What a binder needs on the DUF3237 target's exposed strand

An arginine gives this site its character. It sits on a strand of the target, a DUF3237 domain-containing protein, and a binder can meet it with acid, with an aromatic ring and with backbone pairing all at once. The design here is a 93-residue minibinder. Its structures, and the direction of every change in binding, come from computation and have not been checked by experiment.

Target sequence: MGRFTDKNGNKILAGTVLYDGDTTSDFILNDEYDNYDYIEVIYRPHPSLGQCSDKMITSKSARMHLSSAQTINGVTTIYRCQMDFEGKNVRLTGTSQAIGGASAGNEVTIYRVIGY
Starting binder sequence: MKLIMEYVSKKGIKKEVKEVNSVEETEKALKDFIIKYASPKIDKSHELFIGVILEDAKEIFDEDRDYPVQGNYRLIDEDGNKIIVIMIDKSAN

Predicted starting complex, target first:
């Protein structure tokens, strides 16, 4: 049994934490990602933005693009990374691109990967 | 390829799901969606956002590729409204 509820009695879907940290580079999962039907990636595109969650249905190997763009004072900046999943391995290629004079760097941070 | 588009504003959420079969169809669908719900005209911010998506769409429609690709995209405007796009490779099962 592993079913939980929140304080309001809502059913909480239990997942398996495959990664818990704060990486901007390649990392290793606790289990093979494709042992799960889908994964959820919890990340922050840039320190000035909130956390995001995106889901991907698994396959033997897969590529996930995470891209957030923000417009401030008429300037649009794009923050993105590419995640390549194979077994326990995640290769992370991060790119932040400034447009109109904003600085660029690899600022996408992965906090958690959860398998379901 | 399955293209999911959402516009999130204080007025609520507008969502469309389309099957597209080329980079050109993807571009048209994205522009039509933005004009319908988000802005009467495509501006430079939209063009930059669409451009990133279309580069990844080229990868998705590449016949030599043997792995599934999913793209997840957000554009946050100055009022906090969001255009959200998800591209799901049709060949990924």
């Amino acid at each position: 049994m592993g079913r939980f509820t929140d304080k309001n009695g809502n059913k909480i879907l239990a997942g398996t934490v495959l990664y818990d940290g704060d990486t901007t580079s390649d990392f290793i999962l606790n289990d093979e990602y494709d042992n799960y039907d889908y994964i959820e990636v919890i990340y922050r595109p840039h320190p000035s933005l909130g956390q995001c969650s995106d889901k991907m249905i698994t396959s033997k190997s897969a590529r996930m693009h995470l891209s957030s763009a923000q417009t401030i004072n008429g300037v649009t900046t794009i923050y993105r990374c590419q995640m390549d999943f194979e077994g326990k391995n995640v290769r992370l290629t991060g790119t932040s691109q400034a447009i109109g004079g904003a600085s660029a760097g690899n600022e996408v941070t992965i906090y958690r990967v959860i398998g379901y | 390829m399955k293209l999911i588009m959402e516009y999130v504003s204080k007025k609520g959420i507008k969502k469309e799901v389309k099957e597209v079969n080329s980079v050109e169809e993807t571009e048209k669908a994205l522009k039509d969606f933005i004009i319908k719900y988000a802005s009467p005209k495509i501006d430079k911010s939209h063009e930059l956002f669409i451009g990133v998506i279309l580069e990844d769409a080229k990868e998705i429609f590449d016949e030599d590729r043997d792995y599934p690709v999913q793209g997840n995209y957000r554009l946050i405007d100055e009022d906090g409204n969001k255009i959200i796009v998800i591209m799901i490779d049709k060949s990924a099962n």

Q: How does the starting design sit on the target?

A: That arginine is the target's R63. In the model, the binder's E59 forms a salt bridge with it, Y67 hydrogen-bonds to it and packs on it, and Q70 pairs with it backbone to backbone. Binder strand 3 (positions 69 to 76) runs along the target strand that holds R63, H65, S67 and A69. At one end of it, binder R74 forms a salt bridge with target D54 and a hydrogen bond to Y43. Helix 2 of the binder lays L48 and V52 over target I78, while D56 forms a salt bridge with R80.

Q: The first mutant carries K to E at position 82, in a loop where the lysine has no steady contact with the target. What does reversing the charge do?

A: The mutant is superior by the score and becomes the working design. E82 itself only grazes target C52. Elsewhere, binder R74 gains a hydrogen bond to the backbone of S53 and F49 packs on A69, while E59 loses its hydrogen bond to H65. These mixed shifts don't clearly explain the gain.

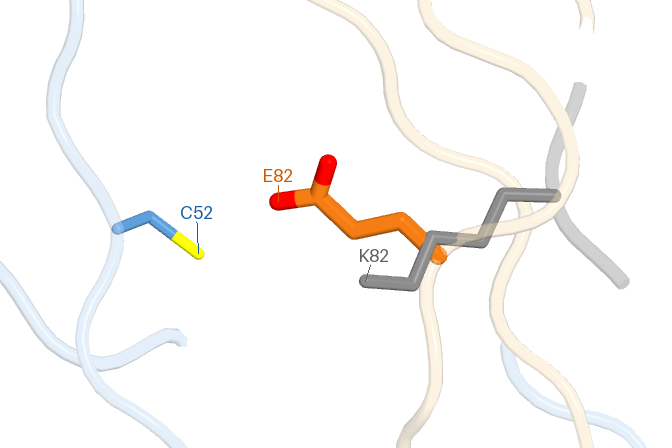
Close-up of K to E at position 82 near target C52, with the old side chain gray, the new one orange and the target blue. Dashes in these pictures mark polar contacts in a single prediction; the text goes by what most predictions agree on, which may be fewer bonds.

Q: The next mutant combines V to A at position 52, on helix 2, with Y to L at position 67, in the loop before strand 3. How does it compare?

A: It scores level with the working design, which stays as it is. V52 packs on target I78 and R80; A52 loses that packing, though its backbone now hydrogen-bonds to R80. L67 gives up the tyrosine's hydrogen bond to R63 and merely brushes that residue. E59 regains its bond to H65 and P68 pairs with the R63 backbone, which may offset the losses.

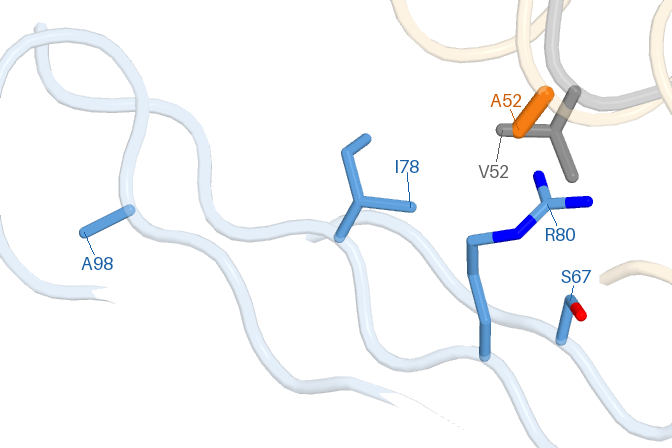
Close-up of V to A at position 52, with target residues S67, I78, R80 and A98.

Q: D56 on helix 2 packs on target H65 and forms a salt bridge with R80. What if the mutation is D to Q at position 56?

A: Predicted affinity is essentially unchanged, and the working design is kept. Q56 has no charge, so the salt bridge goes, but it hydrogen-bonds to H65. That new polar contact plausibly makes up for the lost one.

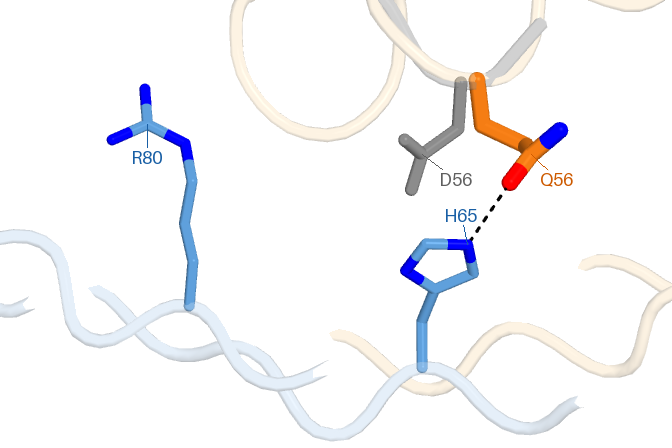
Close-up of D to Q at position 56, with target residues H65 and R80.

Q: Q70 lies mid-strand, its side chain against target M56 and its backbone paired with R63 and H65. What does Q to E at position 70 do?

A: This mutant is a poorer predicted binder, so the mutation is dropped. The backbone pairing survives, and E70 even adds packing on S61 and a hydrogen bond to the backbone of I57. However, N72 loses its side-chain bond to the backbone of H65. A likely reason for the drop is that a negative charge is costly against greasy M56.

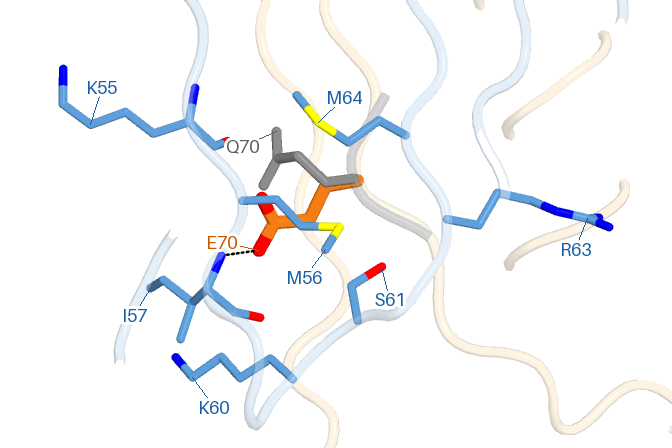
Close-up of Q to E at position 70, with target residues including K55, M56, I57 and S61.

Q: L48, on helix 2, packs on target T76 and I99. What follows from L to N at position 48?

A: The score barely distinguishes the two, and the working design stands. N48 still packs on T76 but no longer on I99, and V52 loses its packing on R80. Y73 and I76 pick up packing on H65 and P45, which may compensate.

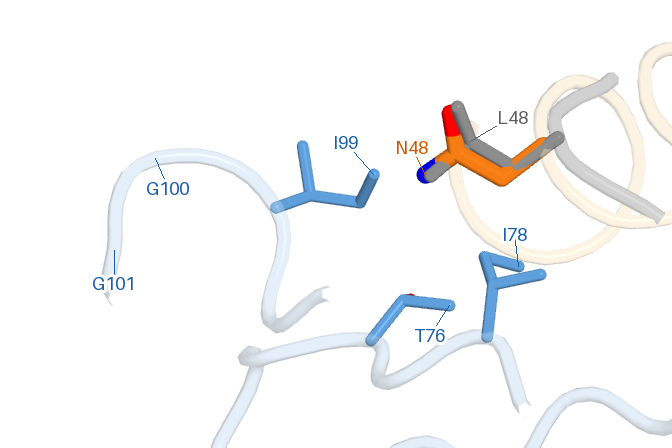
Close-up of L to N at position 48, with target residues T76, I78, I99, G100 and G101.

Q: Back at position 70, what if the mutation is Q to V, a side chain that is nonpolar and branched?

A: The mutant scores far below the working design and is set aside. V70 keeps the backbone pairing and packs on both M56 and M64, so the local contacts look sound. The losses lie elsewhere: N72's bond to the H65 backbone, L48's packing on T76 and F49's on A69. Valine's lack of any polar side-chain group may be part of the cause.

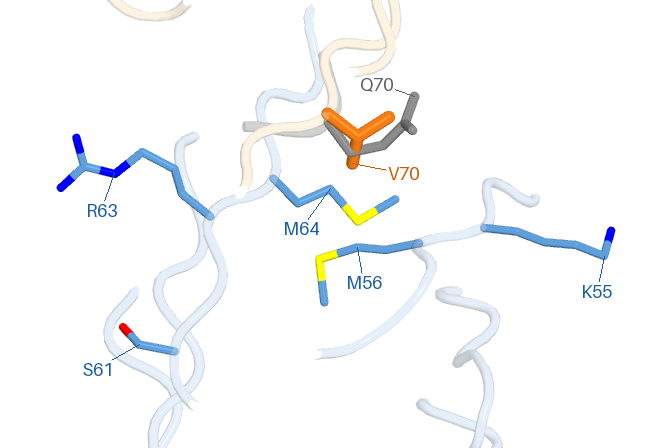
Close-up of Q to V at position 70, with target residues K55, M56, S61, R63 and M64.

Q: At position 52, does V to I, which adds a single carbon, change anything?

A: Predicted affinity holds steady, and the working design is retained. I52 still packs on I78 but not on R80, while Y73 gains packing on H65. Both side chains are nonpolar and similar in size, which fits the flat result.

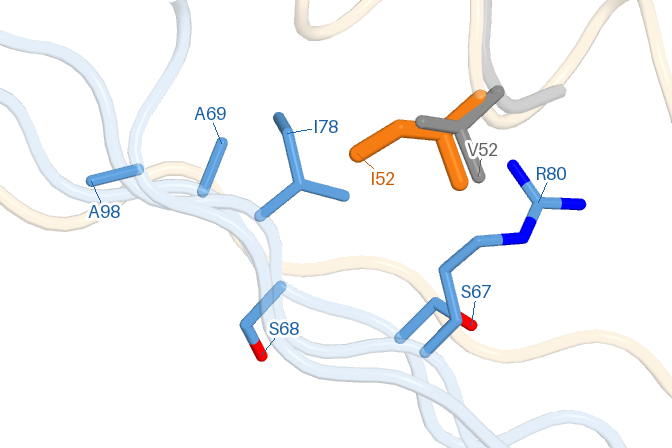
Close-up of V to I at position 52, with target residues including S67, A69, I78 and R80.

Q: S45, near the start of helix 2, packs on target T71. What does the larger, polar histidine do in S to H at position 45?

A: It neither gains nor loses by the score, so the mutation isn't carried forward. H45 keeps the packing on T71, extends it to the target's G74 and hydrogen-bonds to T76. Those extra contacts don't translate into a better prediction, and the model doesn't show why.

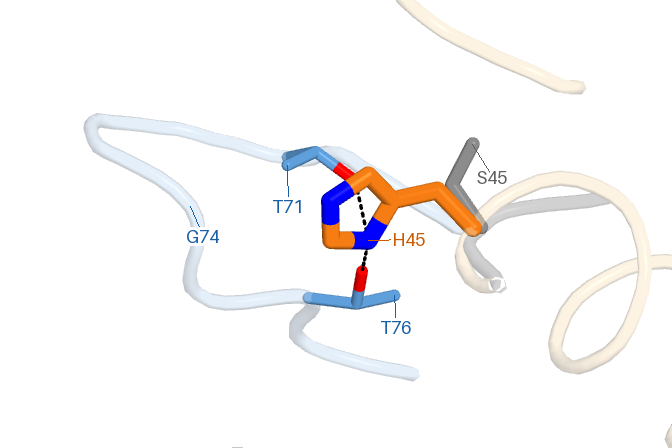
Close-up of S to H at position 45, with target residues T71, G74 and T76.

Q: Two strand 3 mutations now come together: V to N at position 69, where valine packs on target R63 and H65, and R to W at position 74, where arginine holds D54, Y43 and the backbone of S53. What is the result?

A: The double mutant is far inferior by the score, and the working design remains. The binder shifts on the target. N69 only skims D54 and H65, and W74 packs on P45, L49 and the target's Q70 instead of forming the arginine's polar contacts. Losing the positive charge beside D54 probably hurts, but the two mutations can't be separated here.

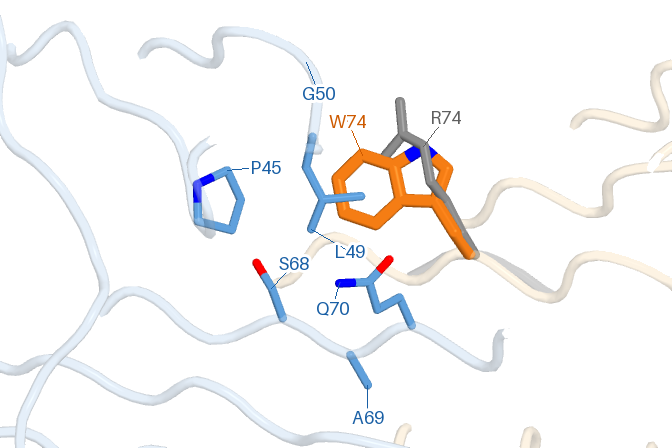
Close-up of R to W at position 74, the old binder laid onto the new pose, with target residues including P45, L49, S68 and Q70.

Q: S91, in a loop near the binder's end, just touches target K60. What does S to D at position 91 do, placing an acid near that lysine?

A: Predicted affinity decreases sharply, and the mutation is rejected. D91 touches K60 as lightly as the serine does. F49 loses its packing on A69 and R74 its bond to the S53 backbone, yet other contacts appear. Nothing in the contacts accounts for so large a drop.

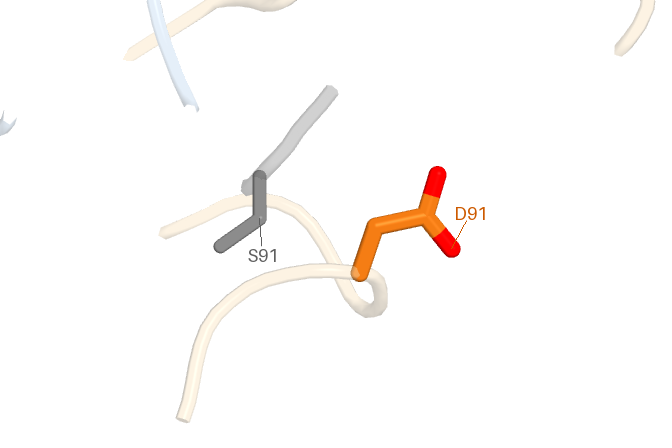
Close-up of S to D at position 91, the old binder laid onto the new pose, with no target residue near enough to be drawn.

Q: What if R to H is the only mutation at position 74?

A: The mutant is on a par with the working design, which is kept. H74 hydrogen-bonds to both Y43 and D54 and holds the backbone pairing with S67 and A69. It gives up the salt bridge, the packing on C52 and the bond to the S53 backbone. Histidine is still polar enough to serve the same two side chains, which may be why little is lost.

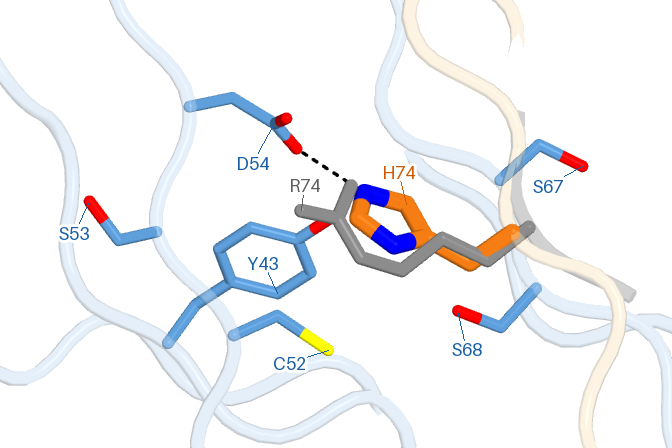
Close-up of R to H at position 74, with target residues including Y43, C52, S53 and D54.

Q: Next come D to G at position 89, on strand 4, and A to L at position 92, near the binder's end. Both original residues only graze target K60. How does the pair fare?

A: The double mutant is a better predicted binder and becomes the new working design. G89 touches nothing steadily, while L92 packs on target Y38, K55 and I57. Leucine's larger nonpolar surface is a reasonable source of the gain, though the pair was never split. E59 also regains its hydrogen bond to H65.

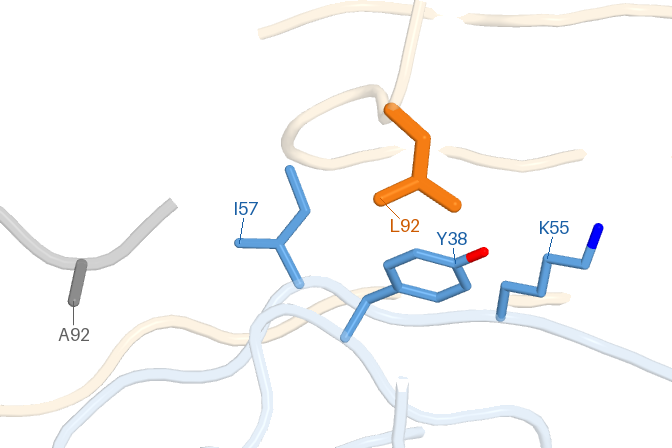
Close-up of A to L at position 92, the old binder laid onto the new pose, with target residues Y38, K55 and I57.

Q: I76, at the end of strand 3, packs on target L49 and Q70. What does an aromatic ring do there, in I to F at position 76?

A: The score hardly moves, and the working design stays. F76 keeps those contacts and the backbone pairing with A69, and adds packing on P45 and S68. Meanwhile D56 loses its salt bridge with R80, which may cancel the benefit.

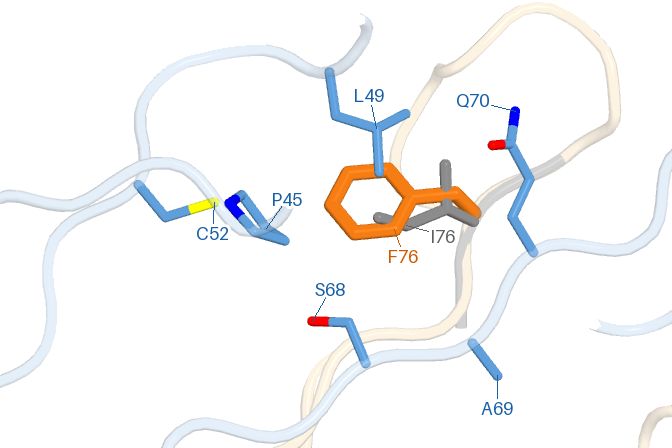
Close-up of I to F at position 76, with target residues including P45, L49, S68 and Q70.

Q: In the working design, binder Q70 now also hydrogen-bonds to the backbone of target K55. What does Q to W at position 70 do?

A: The mutant ranks far below the working design, so the glutamine stays. W70 packs on K55, M56 and I57 and keeps the backbone pairing, but the side-chain bond to K55 is gone and L92 loses its packing on Y38. Tryptophan's bulk is probably a poor trade for a compact polar group.

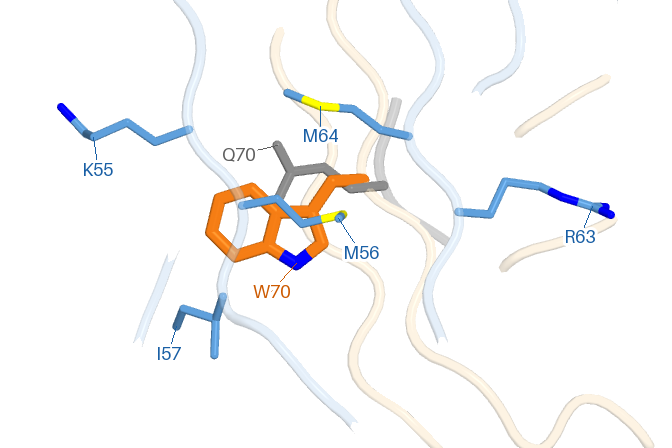
Close-up of Q to W at position 70, with target residues K55, M56, I57, R63 and M64.

Q: The next mutant joins G to L at position 71, where glycine lightly touches target H65, with R to W at position 74. Does the strand accept both?

A: Predicted affinity falls steeply, and neither mutation is kept. The model can't place this mutant reliably on the target, so there are no new contacts to interpret. Adding bulk at a glycine and removing the charge that faces D54 could each contribute; their shares are unknown.

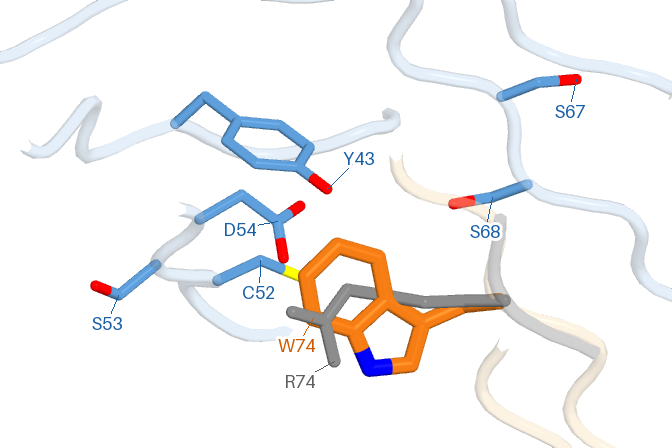
Close-up of R to W at position 74, the mutant laid onto the earlier design's pose, with target residues including Y43, S53, D54 and S68.

Q: What comes of pairing V to L at position 52 with P to T at position 68, where proline packs on target S59 and A62?

A: The pair lands level with the working design, which is unchanged. L52 packs on both I78 and R80. T68 trades the proline's packing for a hydrogen bond to S59 and pairs through its backbone with S61 and R63. L92 loses all its packing on Y38, K55 and I57, so the new contacts may be covering a real loss.

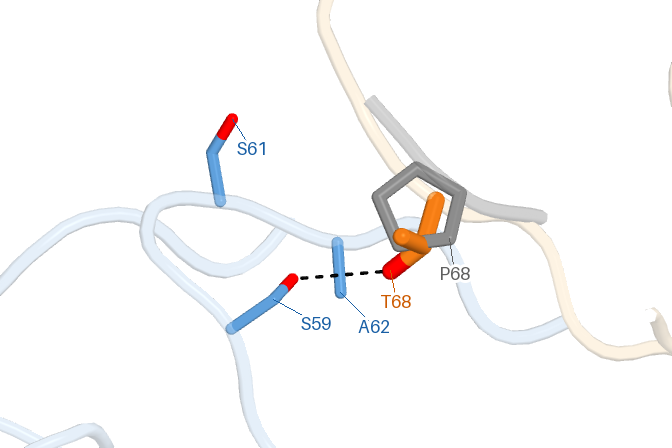
Close-up of P to T at position 68, with target residues S59, S61 and A62.

Q: Finally, R to G at position 74 removes the side chain altogether, alongside D to E at position 77, in the loop after strand 3. What is left?

A: The mutant is much the poorer predicted binder, and the working design stands. G74 keeps its backbone pairing with S67 and A69 but loses every side-chain contact with Y43, C52, S53 and D54. E77 drops the backbone hydrogen bond that D77 makes to the target's Q70. Backbone pairing alone seems not to be enough, though the two mutations share the result.

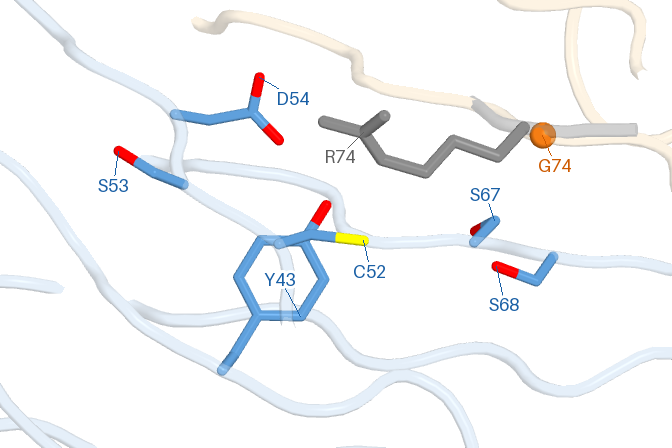
Close-up of R to G at position 74, with target residues including Y43, C52, S53 and D54.

Q: Which design is the overall best?

A: It is the working design carrying K82E, D89G and A92L, and it ranks far above the start.

Final binder sequence: MKLIMEYVSKKGIKKEVKEVNSVEETEKALKDFIIKYASPKIDKSHELFIGVILEDAKEIFDEDRDYPVQGNYRLIDEDGNEIIVIMIGKSLN

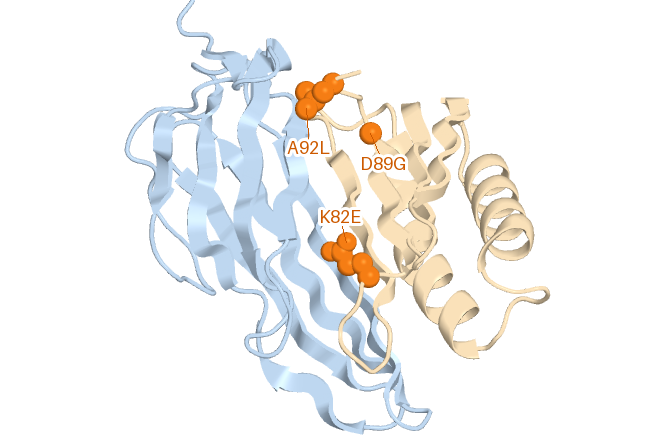
The whole final complex, with the target pale blue, the binder pale orange and the side chains that differ from the start as orange spheres.

Q: What does this target want from a binder?

A: The predictions favor a strand that pairs with the target's R63, H65, S67 and A69, with the right side chains at two positions. Position 70 calls for a compact, neutral, polar residue: glutamine outscores glutamate, valine and tryptophan, even though all of them keep the backbone pairing. Position 74 calls for a polar side chain that reaches Y43 and D54. Arginine and histidine score alike, while tryptophan and glycine do badly, though always alongside another mutation.

Helix 2 is more forgiving. Position 52 accepts alanine, isoleucine or leucine, two of them tested in pairs, and single changes at 45, 48 and 56 alter little. Near the binder's end, a leucine at 92 that covers Y38, K55 and I57 looks useful, but it arrived with D89G, and a later mutant lost that packing without a lower score. An acid at 82 is favored, while one at 91 is best avoided, both for reasons the contacts leave open. It also seems wise to avoid bulk at G71, although that rests on a single double mutant.